Design review of an antibody Fv against a Kribbella RidA family protein

A glutamate at the end of a helix marks this site on a RidA family protein from Kribbella, with a tryptophan nearby and proline-containing loops on either side. The structures and all effects on binding described here came from prediction, so they are at best reasonable guesses, and none was measured.

Target sequence: MTISRTNPDGLHSTPGYHHVTKVQADTLIYLAGQCPLAPSGDLAEGGLNGQTAQVIDNILTALAAAGAGPDDVVRTVIYVNSSDRDELGAVWTQLNESPLAPAFASASTLLGVAQLGFTGQLVEIDVTAAL

Starting antibody: VH: QVQLVQSGAEVKKPGSSVKVSCKASGYTFTADIAHWVRQAPGQGLEWIGYINTGMDFIEYNQKFKDKATITADESTNTAYMELSSLRSEDTAVYYCARWRGGNLYWGQGTLVTVSS VL: DIQMTQSPSTLSASVGDRVTITCSASSSVYQLHWYQQKPGKAPKLLIYTIKTLLSGVPARFSGSGSGTEFTLTISSLQPDDFATYYCHQTSLSSRTFGQGTKVEVK

Antibody residues carry HC or LC, for heavy or light chain, and are numbered sequentially along each chain. Residues without a prefix belong to the target. Each step was compared with the parent, the best design up to that point.

At the start, the glutamate, E97, formed a salt bridge with LC R95 and a hydrogen bond with HC H35, while HC I33 and HC W99 packed against it. The heavy chain also covered P15, W92 and T93. The light chain reached E45, N49, Q94 and P99.

Step 1. HC N52→D changed a CDR-H2 residue that hydrogen-bonded to T93. Predicted binding was about the same, and the parent stayed. Aspartate kept the bond, probably because either side chain can accept one from a threonine hydroxyl. LC Y48 lost its bond to the E97 backbone at no evident net cost.

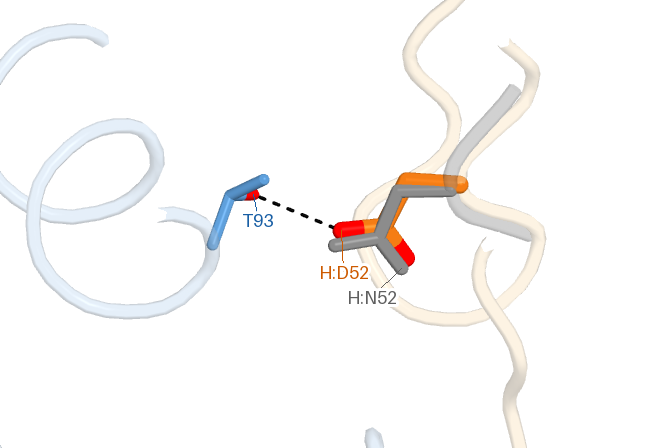
HC N52→D beside T93, with the old side chain in gray, the new one in orange and target residues in blue. Only one of the repeated predictions is pictured each time, with dashes for its possible hydrogen bonds; the text goes by what most predictions agree on, which may be fewer bonds.

Step 2. LC S91→I enlarged a CDR-L3 residue that only grazed N49. The substitution was computed to be neutral and was not kept. Isoleucine also just brushed N49, so its extra bulk apparently found little to pack against. The LC Y48 bond to the E97 backbone and a salt bridge from LC K51 to D57 both lapsed, suggesting that neither was essential.

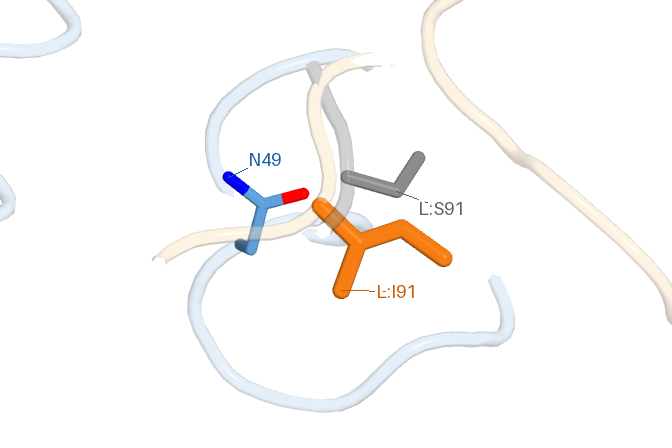
LC S91→I next to N49.

Step 3. LC Y30→L replaced a CDR-L1 ring that lay against the loop residues E45 and G46. The variant was predicted to bind worse and was dropped. Leucine touched E45 and G50 but left G46, and LC K51 lost its salt bridge to D57. A branched side chain may cover this glycine-rich surface less well than a flat ring.

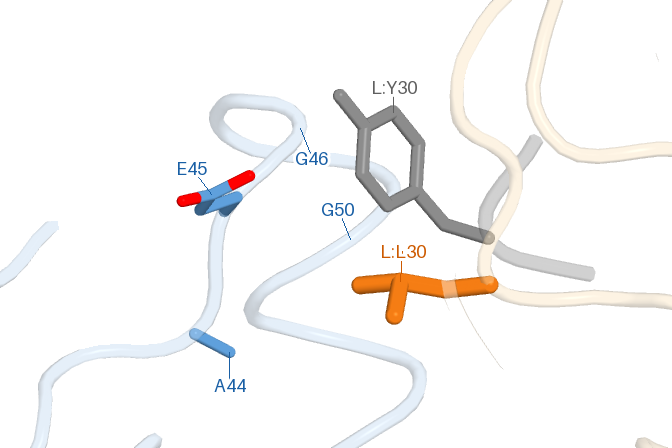
LC Y30→L with A44, E45, G46 and G50.

Step 4. HC G54→Y, LC Q31→S, LC T52→R and LC R95→N came together. HC G54 had skimmed P15, and LC T52 had skimmed P99. LC Q31 had hydrogen-bonded to N49 and Q94 and touched A53, while LC R95 had paired with E97. The set was computed to be unfavorable. The new tyrosine packed on P15 and W92, and the new arginine bonded to D57 and T61. However, the shorter serine and asparagine gave up the bonds to N49, Q94 and E97, losses that plausibly outweighed the gains at the rim.

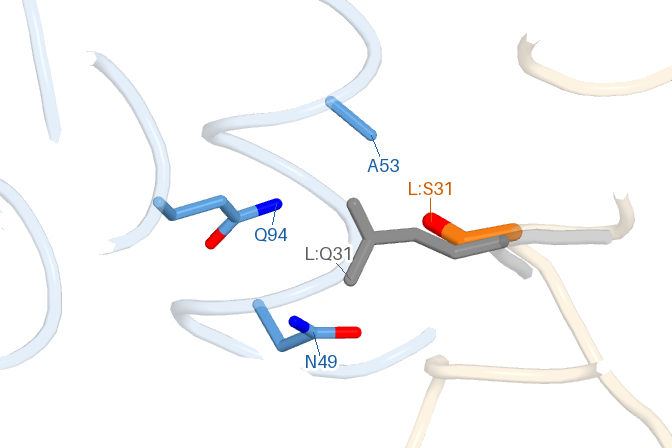
LC Q31→S with N49, A53 and Q94.

Step 5. LC Y30→T removed the ring from E45 and G46, and LC L92→Y changed a CDR-L3 residue with no lasting target contact. The pair was predicted to stabilize the complex and became the parent. Threonine touched only E45, the new tyrosine made no persistent contact, and LC Y48 lost its bond to the E97 backbone. These contacts did not explain the gain, and neither substitution was tested alone.

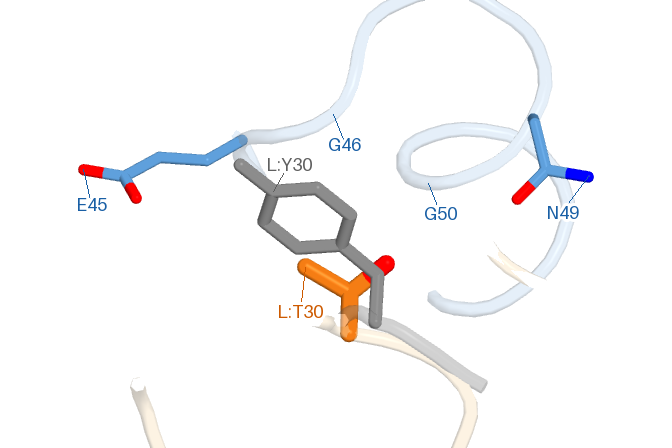
LC Y30→T with E45, G46, N49 and G50.

Step 6. HC I33→V, LC T30→N, LC Y48→S and LC S91→D were combined. HC I33 had rested on T93, N96 and E97, LC T30 on E45, and the framework residue LC Y48 on S98 and P99. LC S91 had grazed N49. This variant was a much poorer predicted binder. Asparagine bonded to the E45 backbone, and aspartate made a backbone hydrogen bond with N49. Valine scarcely reached E97, though, and serine kept only P99. Thinner packing on both sides of E97 was a likely cause.

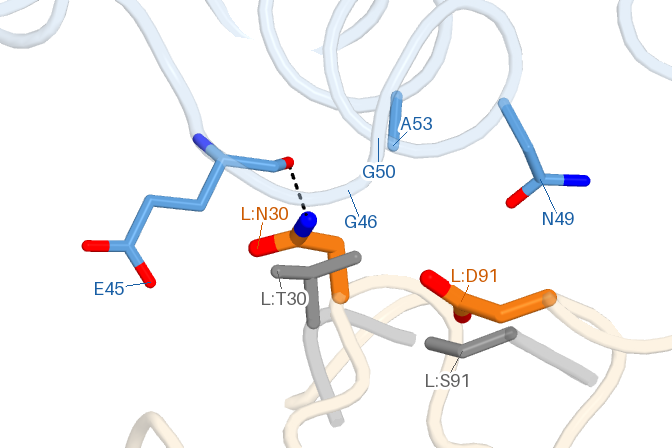
LC T30→N and LC S91→D with E45, G46, N49, G50 and A53.

Step 7. The substitutions were HC T30→R, HC G54→K, HC G102→V and LC Y48→F. HC T30 had no regular contact, HC G54 lay at the edge of P15, HC G102 in CDR-H3 brushed S98, P99, A101 and P102, and LC Y48 packed on S98 and P99. The design was predicted to bind far worse. No reliable placement on the target emerged, so contacts could offer no explanation. Replacing both glycines might have strained the antibody's loops.

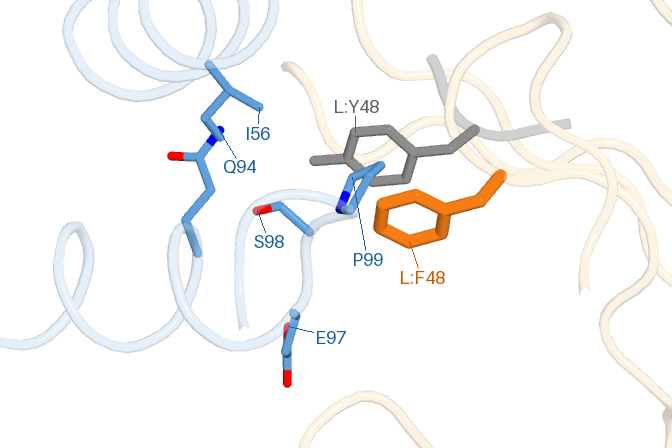
LC Y48→F with I56, Q94, E97, S98 and P99.

Step 8. HC A31→V altered a contact with P15, and HC G102→P altered the glycine near S98 and P99. With them came LC Q31→M, at the partner of N49 and Q94, and LC R95→F, at the partner of E97. Together they were predicted to destabilize the complex severely. The antibody shifted: valine covered P15 and G16, methionine moved to S98 and P99, and neither proline nor phenylalanine held a contact. Nonpolar side chains could not replace the salt bridge and hydrogen bonds, which may have fixed the orientation.

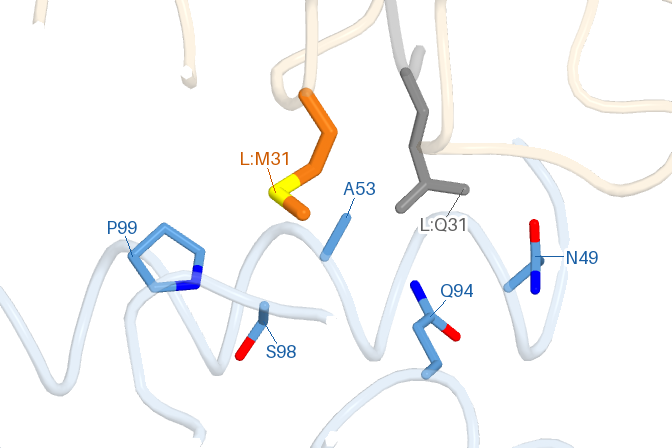
LC Q31→M with N49, A53, Q94, S98 and P99.

Step 9. HC I33→D changed the CDR-H1 residue lying on T93, N96 and E97, and HC G102→L added bulk beside the P99 loop. The computed effect was strongly unfavorable, and the antibody had no dependable pose. An aspartate there would remove hydrophobic packing and put a negative charge beside E97, although the leucine could also have contributed.

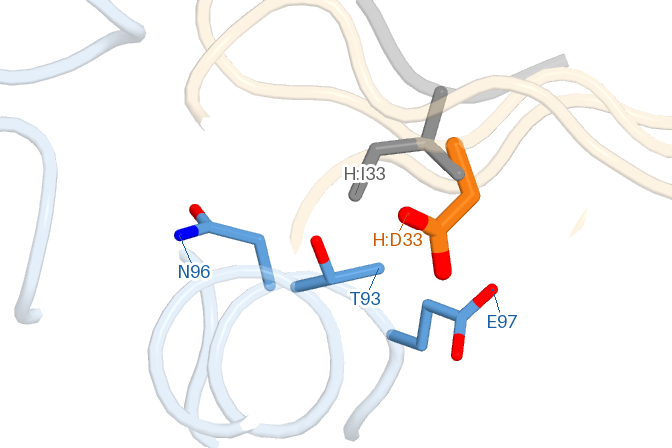
HC I33→D laid onto the parent's pose, with T93, N96 and E97.

Step 10. HC G102→K and LC S91→P changed residues in light contact with the P99 loop and N49, respectively. The pair was predicted to bind about as well as the parent, which was retained. The pose moved, with proline meeting Q94 and lysine finding no steady partner. New heavy-chain contacts with R85, G89 and the N96 backbone perhaps offset lost packing on N96, S98 and E45. Glycine was evidently not indispensable at HC 102.

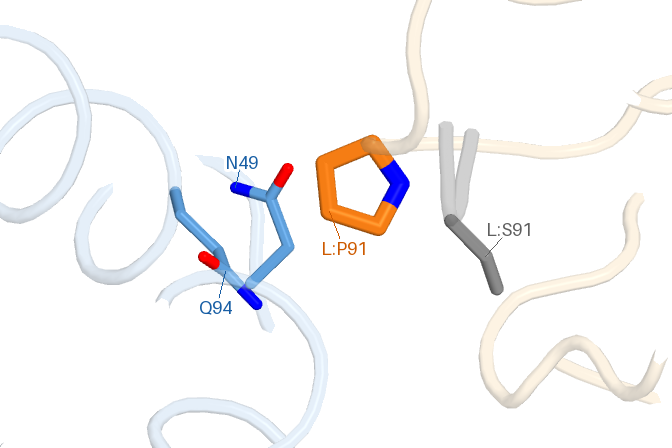
LC S91→P with N49 and Q94, the parent laid onto the variant's pose.

Step 11. HC M55→L, HC F57→L, LC L54→D and LC R95→I were made together. HC M55 had packed on P15 and W92, HC F57 had grazed T93, LC L54 had grazed P99, and LC R95 had paired with E97. A far poorer predicted binder resulted, with no trustworthy pose. Removing the arginine while adding an acid, against an already acidic site, was one possible reason.

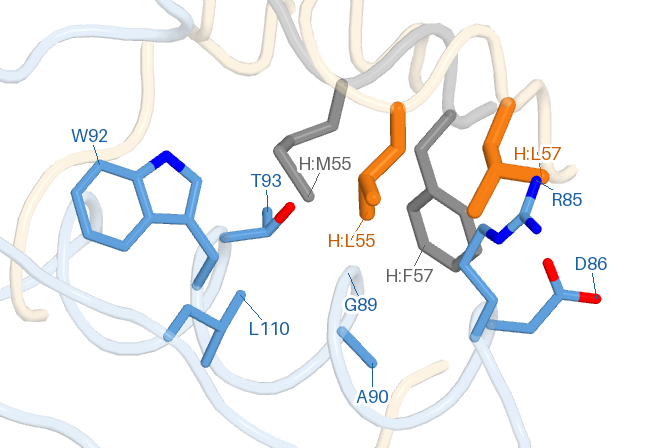
HC M55→L and HC F57→L laid onto the parent's pose, with R85, D86, G89, A90, W92, T93 and L110.

Step 12. HC F57→L was tried alone, at the CDR-H2 ring that had only skimmed T93. It was predicted to bind better and was carried forward. Leucine settled against D86 and G89, while HC M55 gained packing on G89 and a backbone hydrogen bond with R85. The loop seemed to sit closer to the helix, where G89 leaves room for a hydrophobic neighbor. This substitution alone was therefore unlikely to explain step 11.

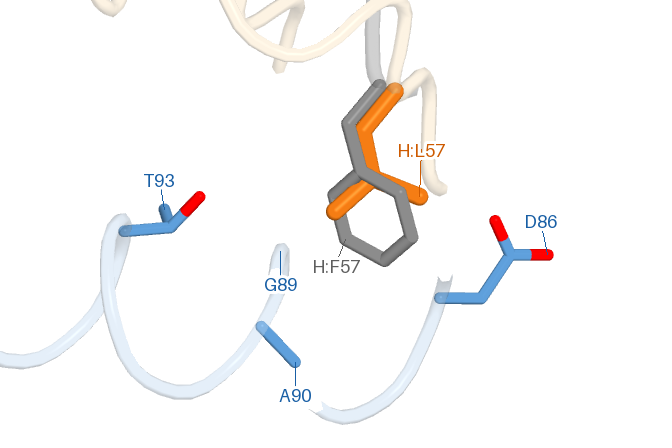
HC F57→L with D86, G89, A90 and T93.

Step 13. HC F29→Y and HC N52→L accompanied two reversions, HC L57→F and LC T30→Y. HC F29 had no steady contact, HC N52 bonded to T93, HC L57 lay on D86 and G89, and LC T30 touched E45. The combination was computed to be favorable and became the parent. HC L52 packed on W92, and HC Y50 took over hydrogen bonding to T93. HC F57 now covered D86, G89 and A90, LC Y30 spread across E45, G46, N49 and G50, and HC Y29 stayed off the target. HC E74 bonded to S13, and HC W99 to E97. Broader packing with T93 still satisfied probably helped, but no single substitution could be credited.

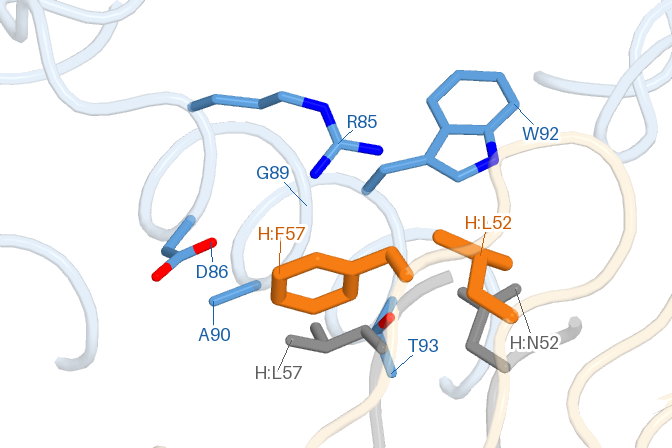
HC L57→F and HC N52→L with R85, D86, G89, A90, W92 and T93.

Step 14. HC L52→D changed the leucine on W92, alongside HC A34→S, HC R100→Q and LC L54→Y at positions without steady contacts. The set was predicted to destabilize the complex. Aspartate only brushed W92 and T93, and the other new residues stayed off the target. HC I33 slipped from N96 and E97, and the bond to S13 disappeared. Aspartate had matched asparagine in step 1, but may have been a poor replacement for leucine's hydrophobic contact.

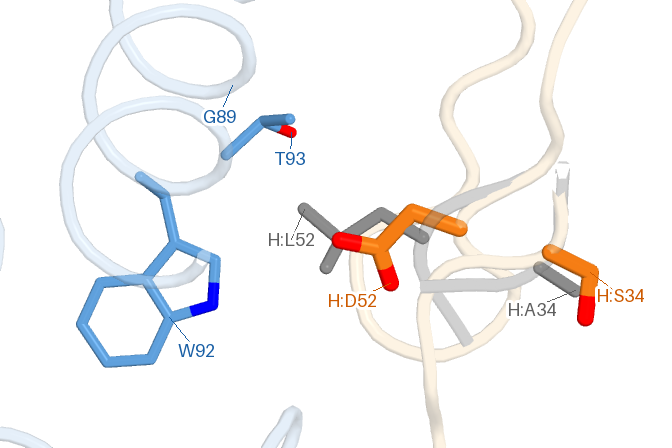
HC L52→D and HC A34→S with G89, W92 and T93.

Step 15. HC L52→V, HC F57→W, LC Y30→R and LC R95→Q changed, in order, the contacts with W92, the helix around G89, the E45 loop and E97. The variant was predicted to bind much worse. In a shifted pose, tryptophan reached R85, G89, W92 and L110, and the new arginine bonded to Q54 and D57. Valine left W92, glutamine did not hold E97, and HC Y50 lost its bond to T93. As in step 4, a salt bridge to D57 apparently could not make up for central losses.

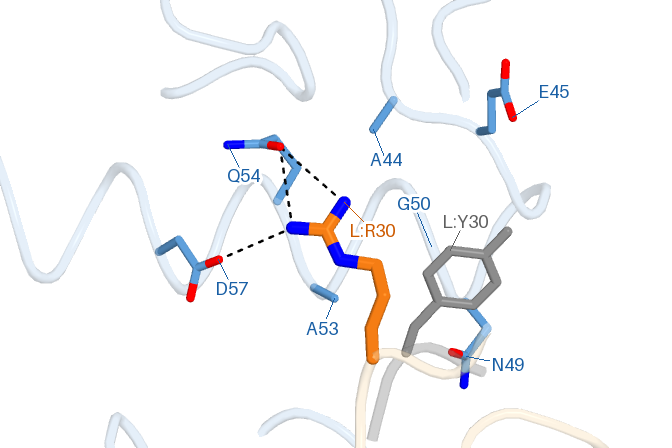
LC Y30→R with A44, E45, N49, G50, A53, Q54 and D57.

Step 16. HC L52→I and HC F57→S altered the residues on W92 and around G89. LC T52→I and LC S91→D altered one that packed on P99 and one that grazed N49. The group was computed to be highly unfavorable. The pose moved, taking HC I52 to T93 and LC I52 to D57, while LC D91 made a backbone bond with N49. Serine lost hold of the helix, and the bonds from HC Y50 to T93, HC M55 to R85 and HC E74 to S13 vanished. Weaker CDR-H2 packing was a plausible cause.

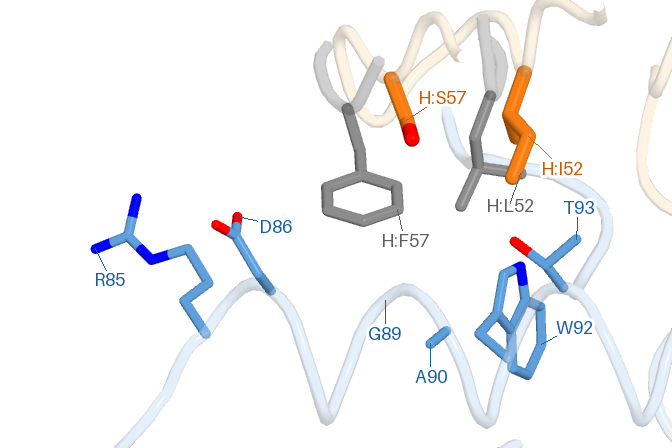
HC F57→S and HC L52→I with R85, D86, G89, A90, W92 and T93.

Step 17. HC F57→L and LC Y30→K replaced the ring on D86, G89 and A90 and the ring on E45, G46, N49 and G50. The pair made a far poorer predicted binder. Leucine kept only G89, and lysine formed a salt bridge with E45 but abandoned the rest of its patch. HC W99 also lost its bond to E97. An exposed ion pair probably repaid little of the lost packing. Leucine's gain in step 12 cast suspicion on the lysine, though the surrounding residues had since changed.

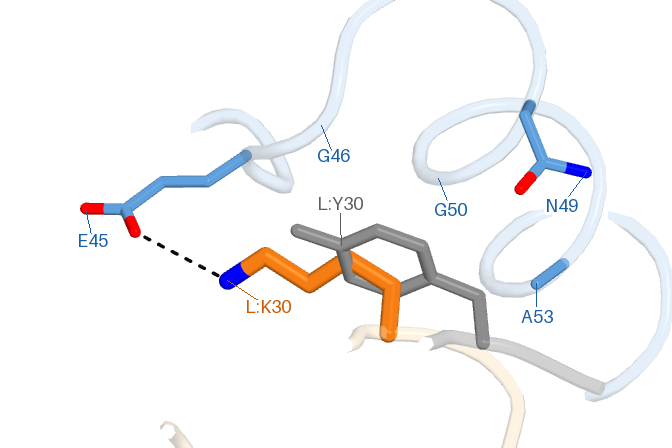
LC Y30→K with E45, G46, N49, G50 and A53.

The best design came from step 13. It had a confidently modelled interface and was predicted to bind far better than the start, from which it differed by HC F29→Y, HC N52→L and LC L92→Y. LC Y92, initially without steady contacts, now packed on L48, N49 and A90 and hydrogen-bonded to Q94.

Final antibody: VH: QVQLVQSGAEVKKPGSSVKVSCKASGYTYTADIAHWVRQAPGQGLEWIGYILTGMDFIEYNQKFKDKATITADESTNTAYMELSSLRSEDTAVYYCARWRGGNLYWGQGTLVTVSS VL: DIQMTQSPSTLSASVGDRVTITCSASSSVYQLHWYQQKPGKAPKLLIYTIKTLLSGVPARFSGSGSGTEFTLTISSLQPDDFATYYCHQTSYSSRTFGQGTKVEVK

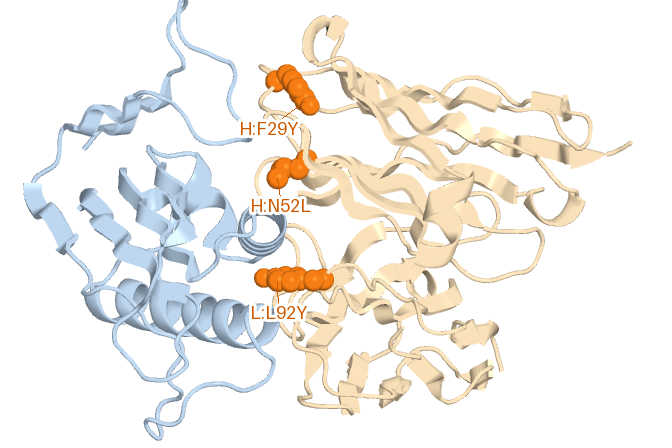
The final complex, with the target in pale blue, the antibody in pale orange and side chains that differ from the start as orange spheres.

The predictions favored surrounding E97 with a positive charge at LC R95, hydrogen-bond donors at HC H35 and HC W99, and packing from HC I33 and LC Y48. They also favored the polar reach of LC Q31 toward N49 and Q94. Every variant that replaced LC R95, LC Q31, HC I33 or LC Y48 was predicted to bind worse, although each carried other substitutions too.

Along the helix from D86 to T93, the predictions favored hydrophobic cover: leucine at HC 52, methionine at HC 55, and phenylalanine or leucine at HC 57 depending on its neighbors, with HC Y50 bonding to T93. Tyrosines at LC 30 and LC 92 suited the surface around N49, though threonine at LC 30 also appeared in an improved design. LC 91 tolerated isoleucine and proline. The changes to avoid, on these predictions, were an acid beside E97, small or charged replacements for the hydrophobic CDR-H2 residues, and salt bridges to E45 or D57 bought at the expense of existing packing or the bond to E97.